A binder for this site on the UPF0250 protein DCR65_05645, from Gammaproteobacteria, faced a mixed chemical problem. Leucine, isoleucine and phenylalanine side chains on the target's strands and an adjoining helix offered a nonpolar surface to cover, but among them lay lysines, arginines and backbone groups that needed water or a polar partner.

Target sequence: MRRRHRPVAELPRIEFPCADYPIKVIGHNVEDFRVRVLTIVRVHAPEVTEMSVSVRDSRQGAFSSVRISIVATGEEQLRALHAALLAEPAVKLVL

Starting minibinder, 65 residues: QEYEELKKMYAKNLEEAEEEGLFEDLDAEMLTEIKESIAKRMKNGYYREFVRKFKRKIRKYLRKQ

In silico complex, binder last:
Amino acid sequence: MRRRHRPVAELPRIEFPCADYPIKVIGHNVEDFRVRVLTIVRVHAPEVTEMSVSVRDSRQGAFSSVRISIVATGEEQLRALHAALLAEPAVKLVL
Amino acid sequence: QEYEELKKMYAKNLEEAEEEGLFEDLDAEMLTEIKESIAKRMKNGYYREFVRKFKRKIRKYLRKQ
């Protein structure tokens, strides 16, 4: 069965909860990009604060990178958050 | 399944980023930050398989950083 080749438990994995889980979101430098990102993040990680947010603009200013630290509580939370961020039209990369 | 949908979203957004010139517009510090994020996910991230494929696709942009 293919199940015998599933990932094994000995691989390193993050422990939950993780109080300082950083996420980097890069997308179009639209006026409210930071706000769009934070709004989505708060749905999935309501303990996020403005102090954990940093923003950098690209060389020509066409793109913006937002770094946010969250409390990661589980795999389903992270999956849902990544999907929600990627679904936002302005967002291109989520790391 | 849910992970297959997520993989499709990553692939689509990456293609858009490449077509829109995103990687050519990043400065050295932003590229370094991307490298660091990838390394962290590869080391102890639960999305390791997705991150590995992502890293492979953008390797040419990371090479000089």

All structures and effects on binding were computed, not measured.

## Round 1: Tyr3 to Thr

Tyr3, in the binder's opening loop, rested against target Arg79. With Thr in its place, predicted affinity held level, and the starting design was retained. The short side chain found no steady partner, suggesting that the ring's contact was worth little in this pose.

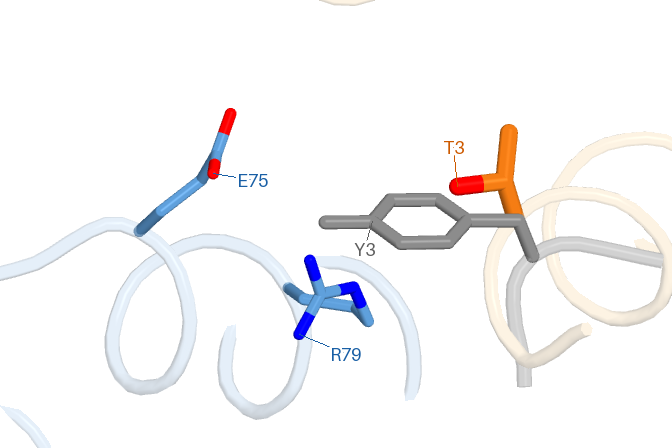
Binder Tyr3 to Thr near target Glu75 and Arg79, with the old side chain gray, the new one orange and target residues blue. Dashes in these pictures mark polar contacts in a single prediction; the discussion ignores those that don't recur across predictions.

## Round 2: Asp25 to Glu

Binder Asp25 lay against target Ser58, Gln60 and Phe63, hydrogen bonding to Ser58 and the backbones of Arg59, Gln60 and Ala62. Lengthening it to Glu left predicted affinity about the same, and the edit was dropped. Glu25 preserved most of this network, trading the Ala62 hydrogen bond for packing, so either acid appeared to suit this loop.

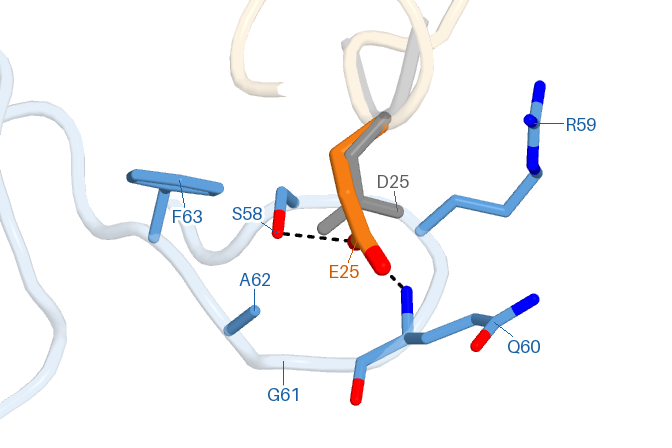
Binder Asp25 to Glu beside the target stretch from Ser58 to Phe63.

## Round 3: Phe54 to Asp

Phe54, on the binder's third helix, covered target Leu93 and Leu95. Predicted affinity decreased when it became Asp, so Phe stayed. Asp54 made no lasting contact with the target. A short, charged side chain probably could not replace the ring as cover for two leucines.

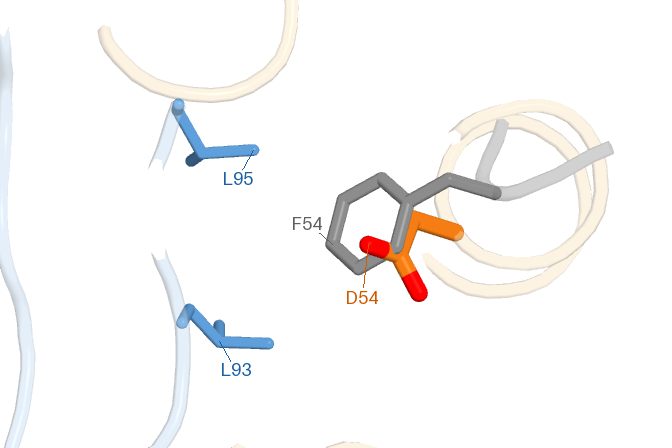
Binder Phe54 to Asp with target Leu93 and Leu95.

## Round 4: Tyr3 to Leu

Binder Tyr3, still against target Arg79, was changed to Leu. There was no appreciable change in predicted affinity, and the edit was not kept. Leu3 had no steady contact, and binder Glu2 lost its salt bridge to Arg79, again implying that these contacts mattered little.

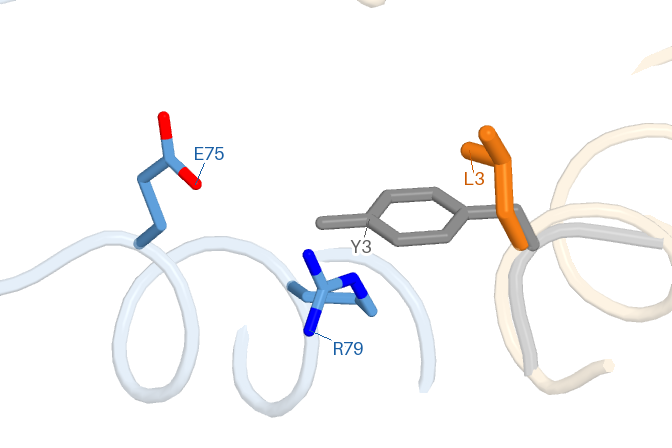
Binder Tyr3 to Leu near target Glu75 and Arg79.

## Round 5: Glu20 to Asp

On the binder's first helix, Glu20 formed a hydrogen bond to target His28 and a salt bridge to target Lys92. Shortening it to Asp gave similar predicted affinity, and Glu remained. Asp20 lost the salt bridge but kept the hydrogen bond and settled against target His28 and Phe63, which may have compensated.

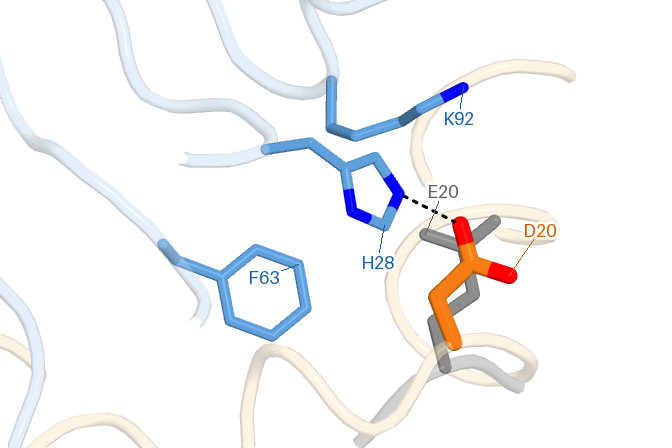
Binder Glu20 to Asp among target His28, Phe63 and Lys92.

## Round 6: Glu4 to Ile and Arg59 to Gln

Neither Glu4, on the binder's first helix, nor Arg59, on its third, steadily touched the target. Editing both left predicted affinity essentially unchanged, and the pair was set aside. Ile4 and Gln59 also stayed out of the interface, the likely reason for the flat result.

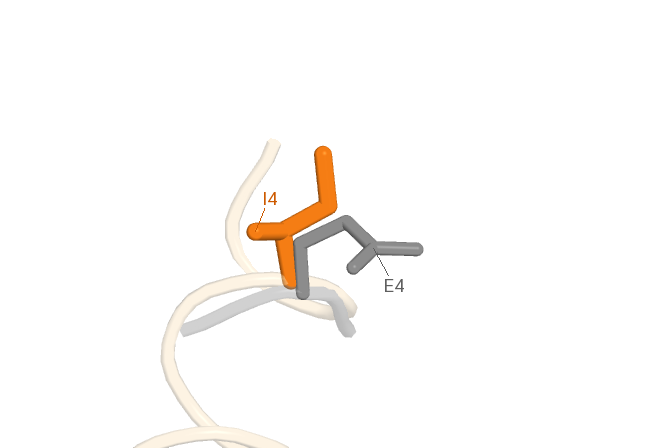
Binder Glu4 to Ile, with no target residue near enough to draw.

## Round 7: Ser37 to Met and Lys40 to Arg

On the binder's second helix, Ser37 only grazed target Lys24 and Leu95, and Lys40 just reached target Pro22. Together the edits increased predicted affinity, and both were carried into the best design so far.

Met37 lay across target Pro22, Ile23, Lys24 and Leu95. Arg40 pressed against Pro22, although it came near the like charge of target Arg67. Elsewhere, binder Tyr10 gained packing with target Val94, and binder Tyr46 with target Ile14. Fuller coverage of the strands probably helped, but neither edit was tested alone.

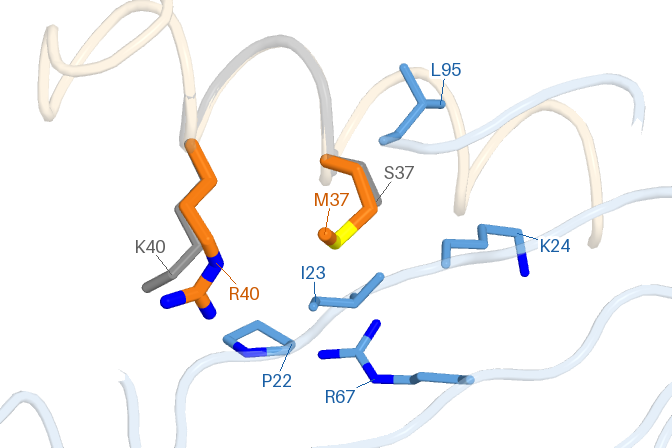
Binder Ser37 to Met and Lys40 to Arg with target Pro22, Ile23, Lys24, Arg67 and Leu95.

## Round 8: Ile34 to Pro and Tyr46 to Glu

Ile34, in the binder's second helix, sat against target Ile26 and Leu95, while Tyr46, in the following loop, touched target Ile14 and Glu75. A large decrease in predicted affinity followed, and both edits were rejected.

The binder shifted on the target, with Pro34 merely brushing target Pro22 and Arg67 and Glu46 holding no steady contact. Proline may have distorted the helix as well as removing nonpolar packing, and target Glu75 may have repelled the new acid. The two effects could not be separated.

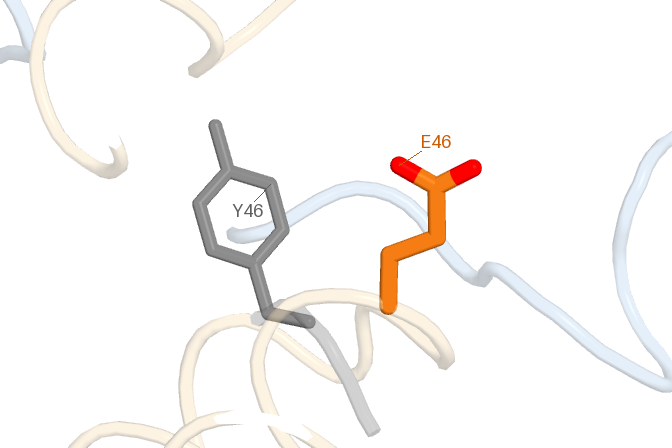
Binder Tyr46 to Glu, with the old binder laid onto the new pose and no target residue near enough to draw.

## Round 9: Asp25 to Phe and Arg41 to Met

Binder Asp25 held its network around target Ser58, and Arg41, on the second helix, leaned on target Tyr21 and hydrogen bonded to the backbones of target Pro22 and Leu95. Predicted affinity roughly matched that of the best design so far, which was retained.

Phe25 touched only target Phe63, and Met41 only Leu95. The pose moved, however, bringing binder Tyr3 onto target Phe16 and Glu75 and binder Leu6 onto target Leu78. This packing may have offset the lost hydrogen bonds.

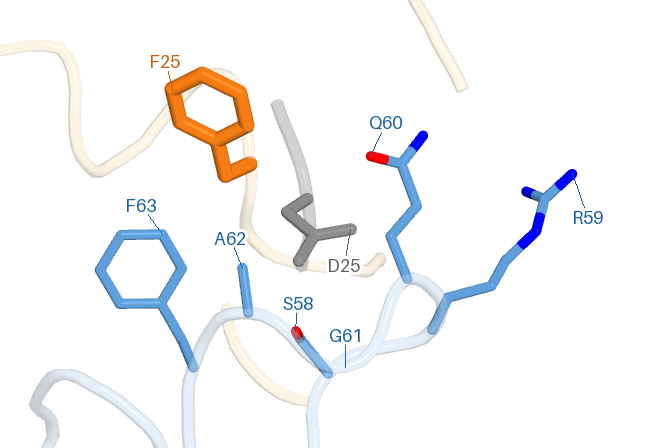
Binder Asp25 to Phe beside target residues Ser58 through Phe63.

## Round 10: Glu5 to Leu

Glu5, on the binder's first helix, had no regular partner on the target. Leu made no real difference to predicted affinity and was not adopted. It likewise lacked a steady contact, so its nonpolar surface presumably went unused.

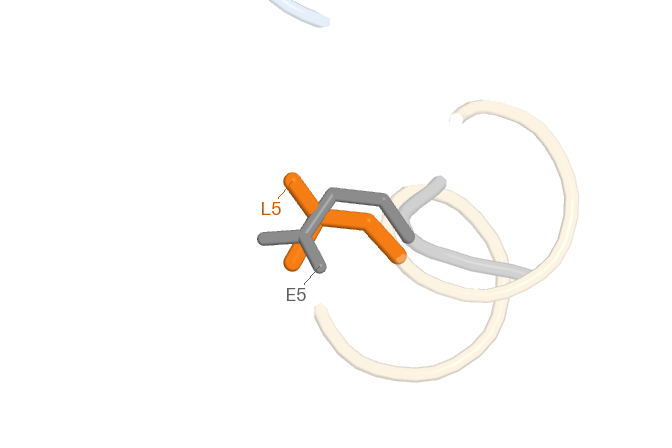
Binder Glu5 to Leu, with no target residue close enough to show.

## Round 11: Met37 to Gln

Binder Met37 spanned target Pro22, Ile23, Lys24 and Leu95. On changing it to Gln, predicted affinity stayed about level, and Met was kept. Gln37 still touched Leu95 and hydrogen bonded to the backbones of Pro22 and Leu95. Polar bonds apparently could stand in for some packing, given a side chain of similar reach.

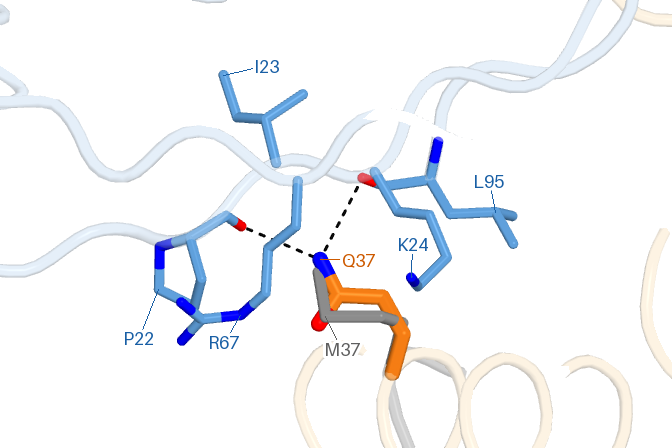
Binder Met37 to Gln with target Pro22, Ile23, Lys24, Arg67 and Leu95.

## Round 12: Lys43 to Arg

Lys43, in the loop after the binder's second helix, made no steady target contact. The Arg variant had much the same predicted affinity and was dropped. Arg43 skimmed target Pro12, probably too lightly to matter.

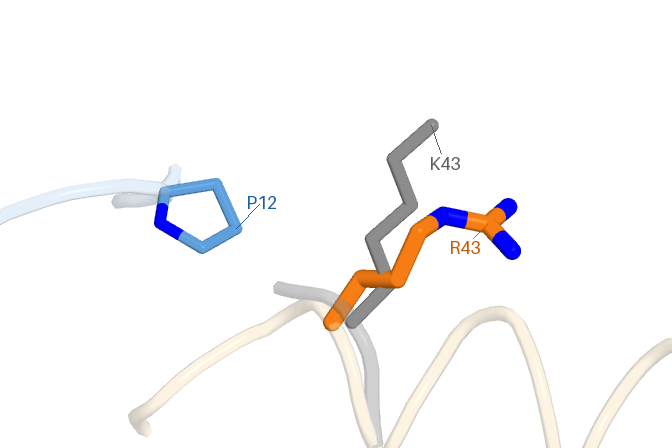
Binder Lys43 to Arg near target Pro12.

## Round 13: Glu24 to Ala and Arg41 to Ile

Binder loop residue Glu24 hydrogen bonded through its backbone to target Arg59, while binder Arg41 engaged target Tyr21, Pro22 and Leu95. The pair decreased predicted affinity and was discarded.

Ala24 kept the backbone bond, but Ile41 retained only a contact with Leu95. Losing arginine's hydrogen bonds was a plausible cause, here without the shift in pose that accompanied Met41, although a cost from Ala24 could not be excluded.

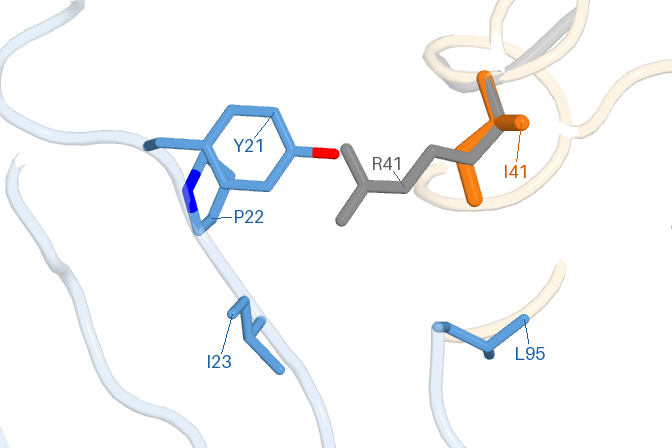
Binder Arg41 to Ile with target Tyr21, Pro22, Ile23 and Leu95.

## Round 14: Leu22 to Tyr and Phe54 to Tyr

Binder loop residue Leu22 nestled among target Ile26, Phe63, Lys92 and Leu93, and binder Phe54 covered target Leu93 and Leu95. With both changed to Tyr, predicted affinity decreased, and neither edit was kept.

Tyr22 lost the Lys92 contact, Tyr54 kept both leucines, and some packing elsewhere disappeared, including that of binder Asp25 with target Phe63. Extra bulk and hydroxyl groups may have fitted this nonpolar patch poorly, but the contacts did not single out either edit.

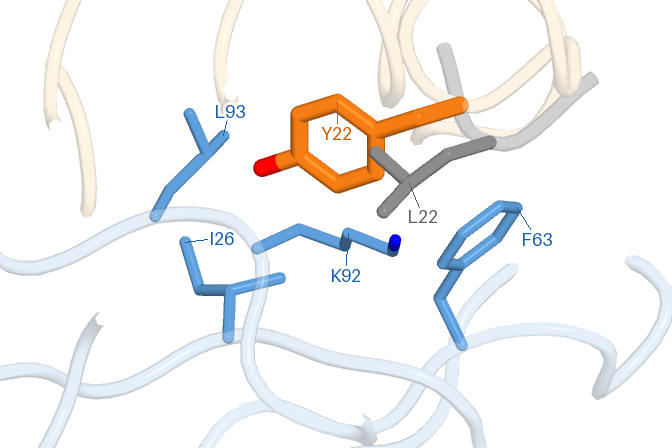
Binder Leu22 to Tyr among target Ile26, Phe63, Lys92 and Leu93.

## Round 15: Tyr10 to Ile

Tyr10, on the binder's first helix, touched target Leu86 and Val94 and hydrogen bonded to the Val94 backbone. The edit to Ile brought an increase in predicted affinity and joined the best design so far.

Ile10 itself touched only target His82, but the pose shifted. Binder Tyr3 now lay against target Ile14, Phe16 and Glu75, binder Asn13 bonded to the backbones of target Lys92 and Val94, and binder Leu14 covered target Leu93 and Leu95. Removing the bulky ring probably let the helix reseat, outweighing losses such as binder Met9's contact with target Leu86.

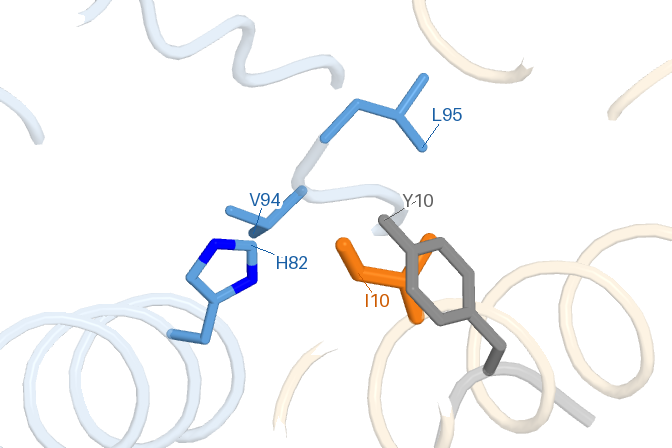
Binder Tyr10 to Ile near target His82, Val94 and Leu95, with the old binder laid onto the new pose.

## Round 16: Glu33 to Gln and Arg41 to Phe

On the binder's second helix, Glu33 formed salt bridges with target Lys24 and Arg56. Binder Arg41 touched target Tyr21 and Leu95 and hydrogen bonded to Tyr21 and the backbone of target Pro22. Predicted affinity decreased with the two edits, which were rejected.

Gln33 still touched and hydrogen bonded to Lys24, but both salt bridges were gone, and Phe41 had no steady contact. Either loss could have been responsible.

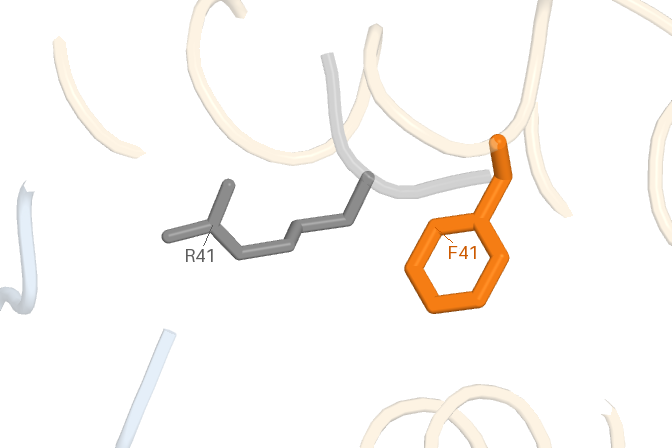
Binder Arg41 to Phe, with the old binder laid onto the new pose and no target residue close enough to show.

## The resulting design

The best design overall came from round 15 and carried Tyr10 to Ile, Ser37 to Met and Lys40 to Arg. It showed a large increase in predicted affinity over the start, and its interface was modelled with confidence.

Final sequence: QEYEELKKMIAKNLEEAEEEGLFEDLDAEMLTEIKEMIARRMKNGYYREFVRKFKRKIRKYLRKQ

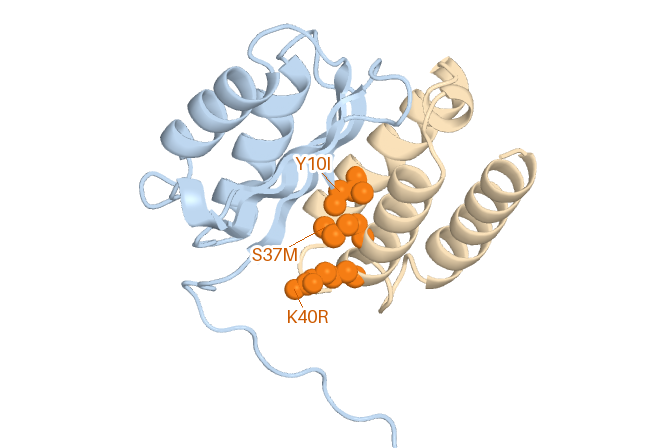
The whole final complex, with the target pale blue, the binder pale orange and side chains that differ from the start as orange spheres.

The predictions favored nonpolar cover for target Ile26, Phe63, Leu93 and Leu95, supplied in the final pose largely by binder Leu14, Leu22, Phe23, Leu26, Met30 and Ile34. They preferred Ile to Tyr at binder position 10, and a long side chain at 37, Met or Gln, together with Arg40. Around this core, binder Asp27, Glu29 and Glu33 paired with target Arg56, Glu33 also reached target Lys24, and binder Arg41 donated hydrogen bonds to the target's strand. Replacing Arg41, always alongside another edit, never increased predicted affinity.

In the poses tested, the predictions were largely indifferent to the edits at binder positions 3, 4, 5, 20, 25, 43 and 59. They disfavored Asp in place of Phe54, tyrosines at both 22 and 54, Ala24 with Ile41, Gln33 with Phe41 and, most strongly, a helical proline at 34 combined with Glu46.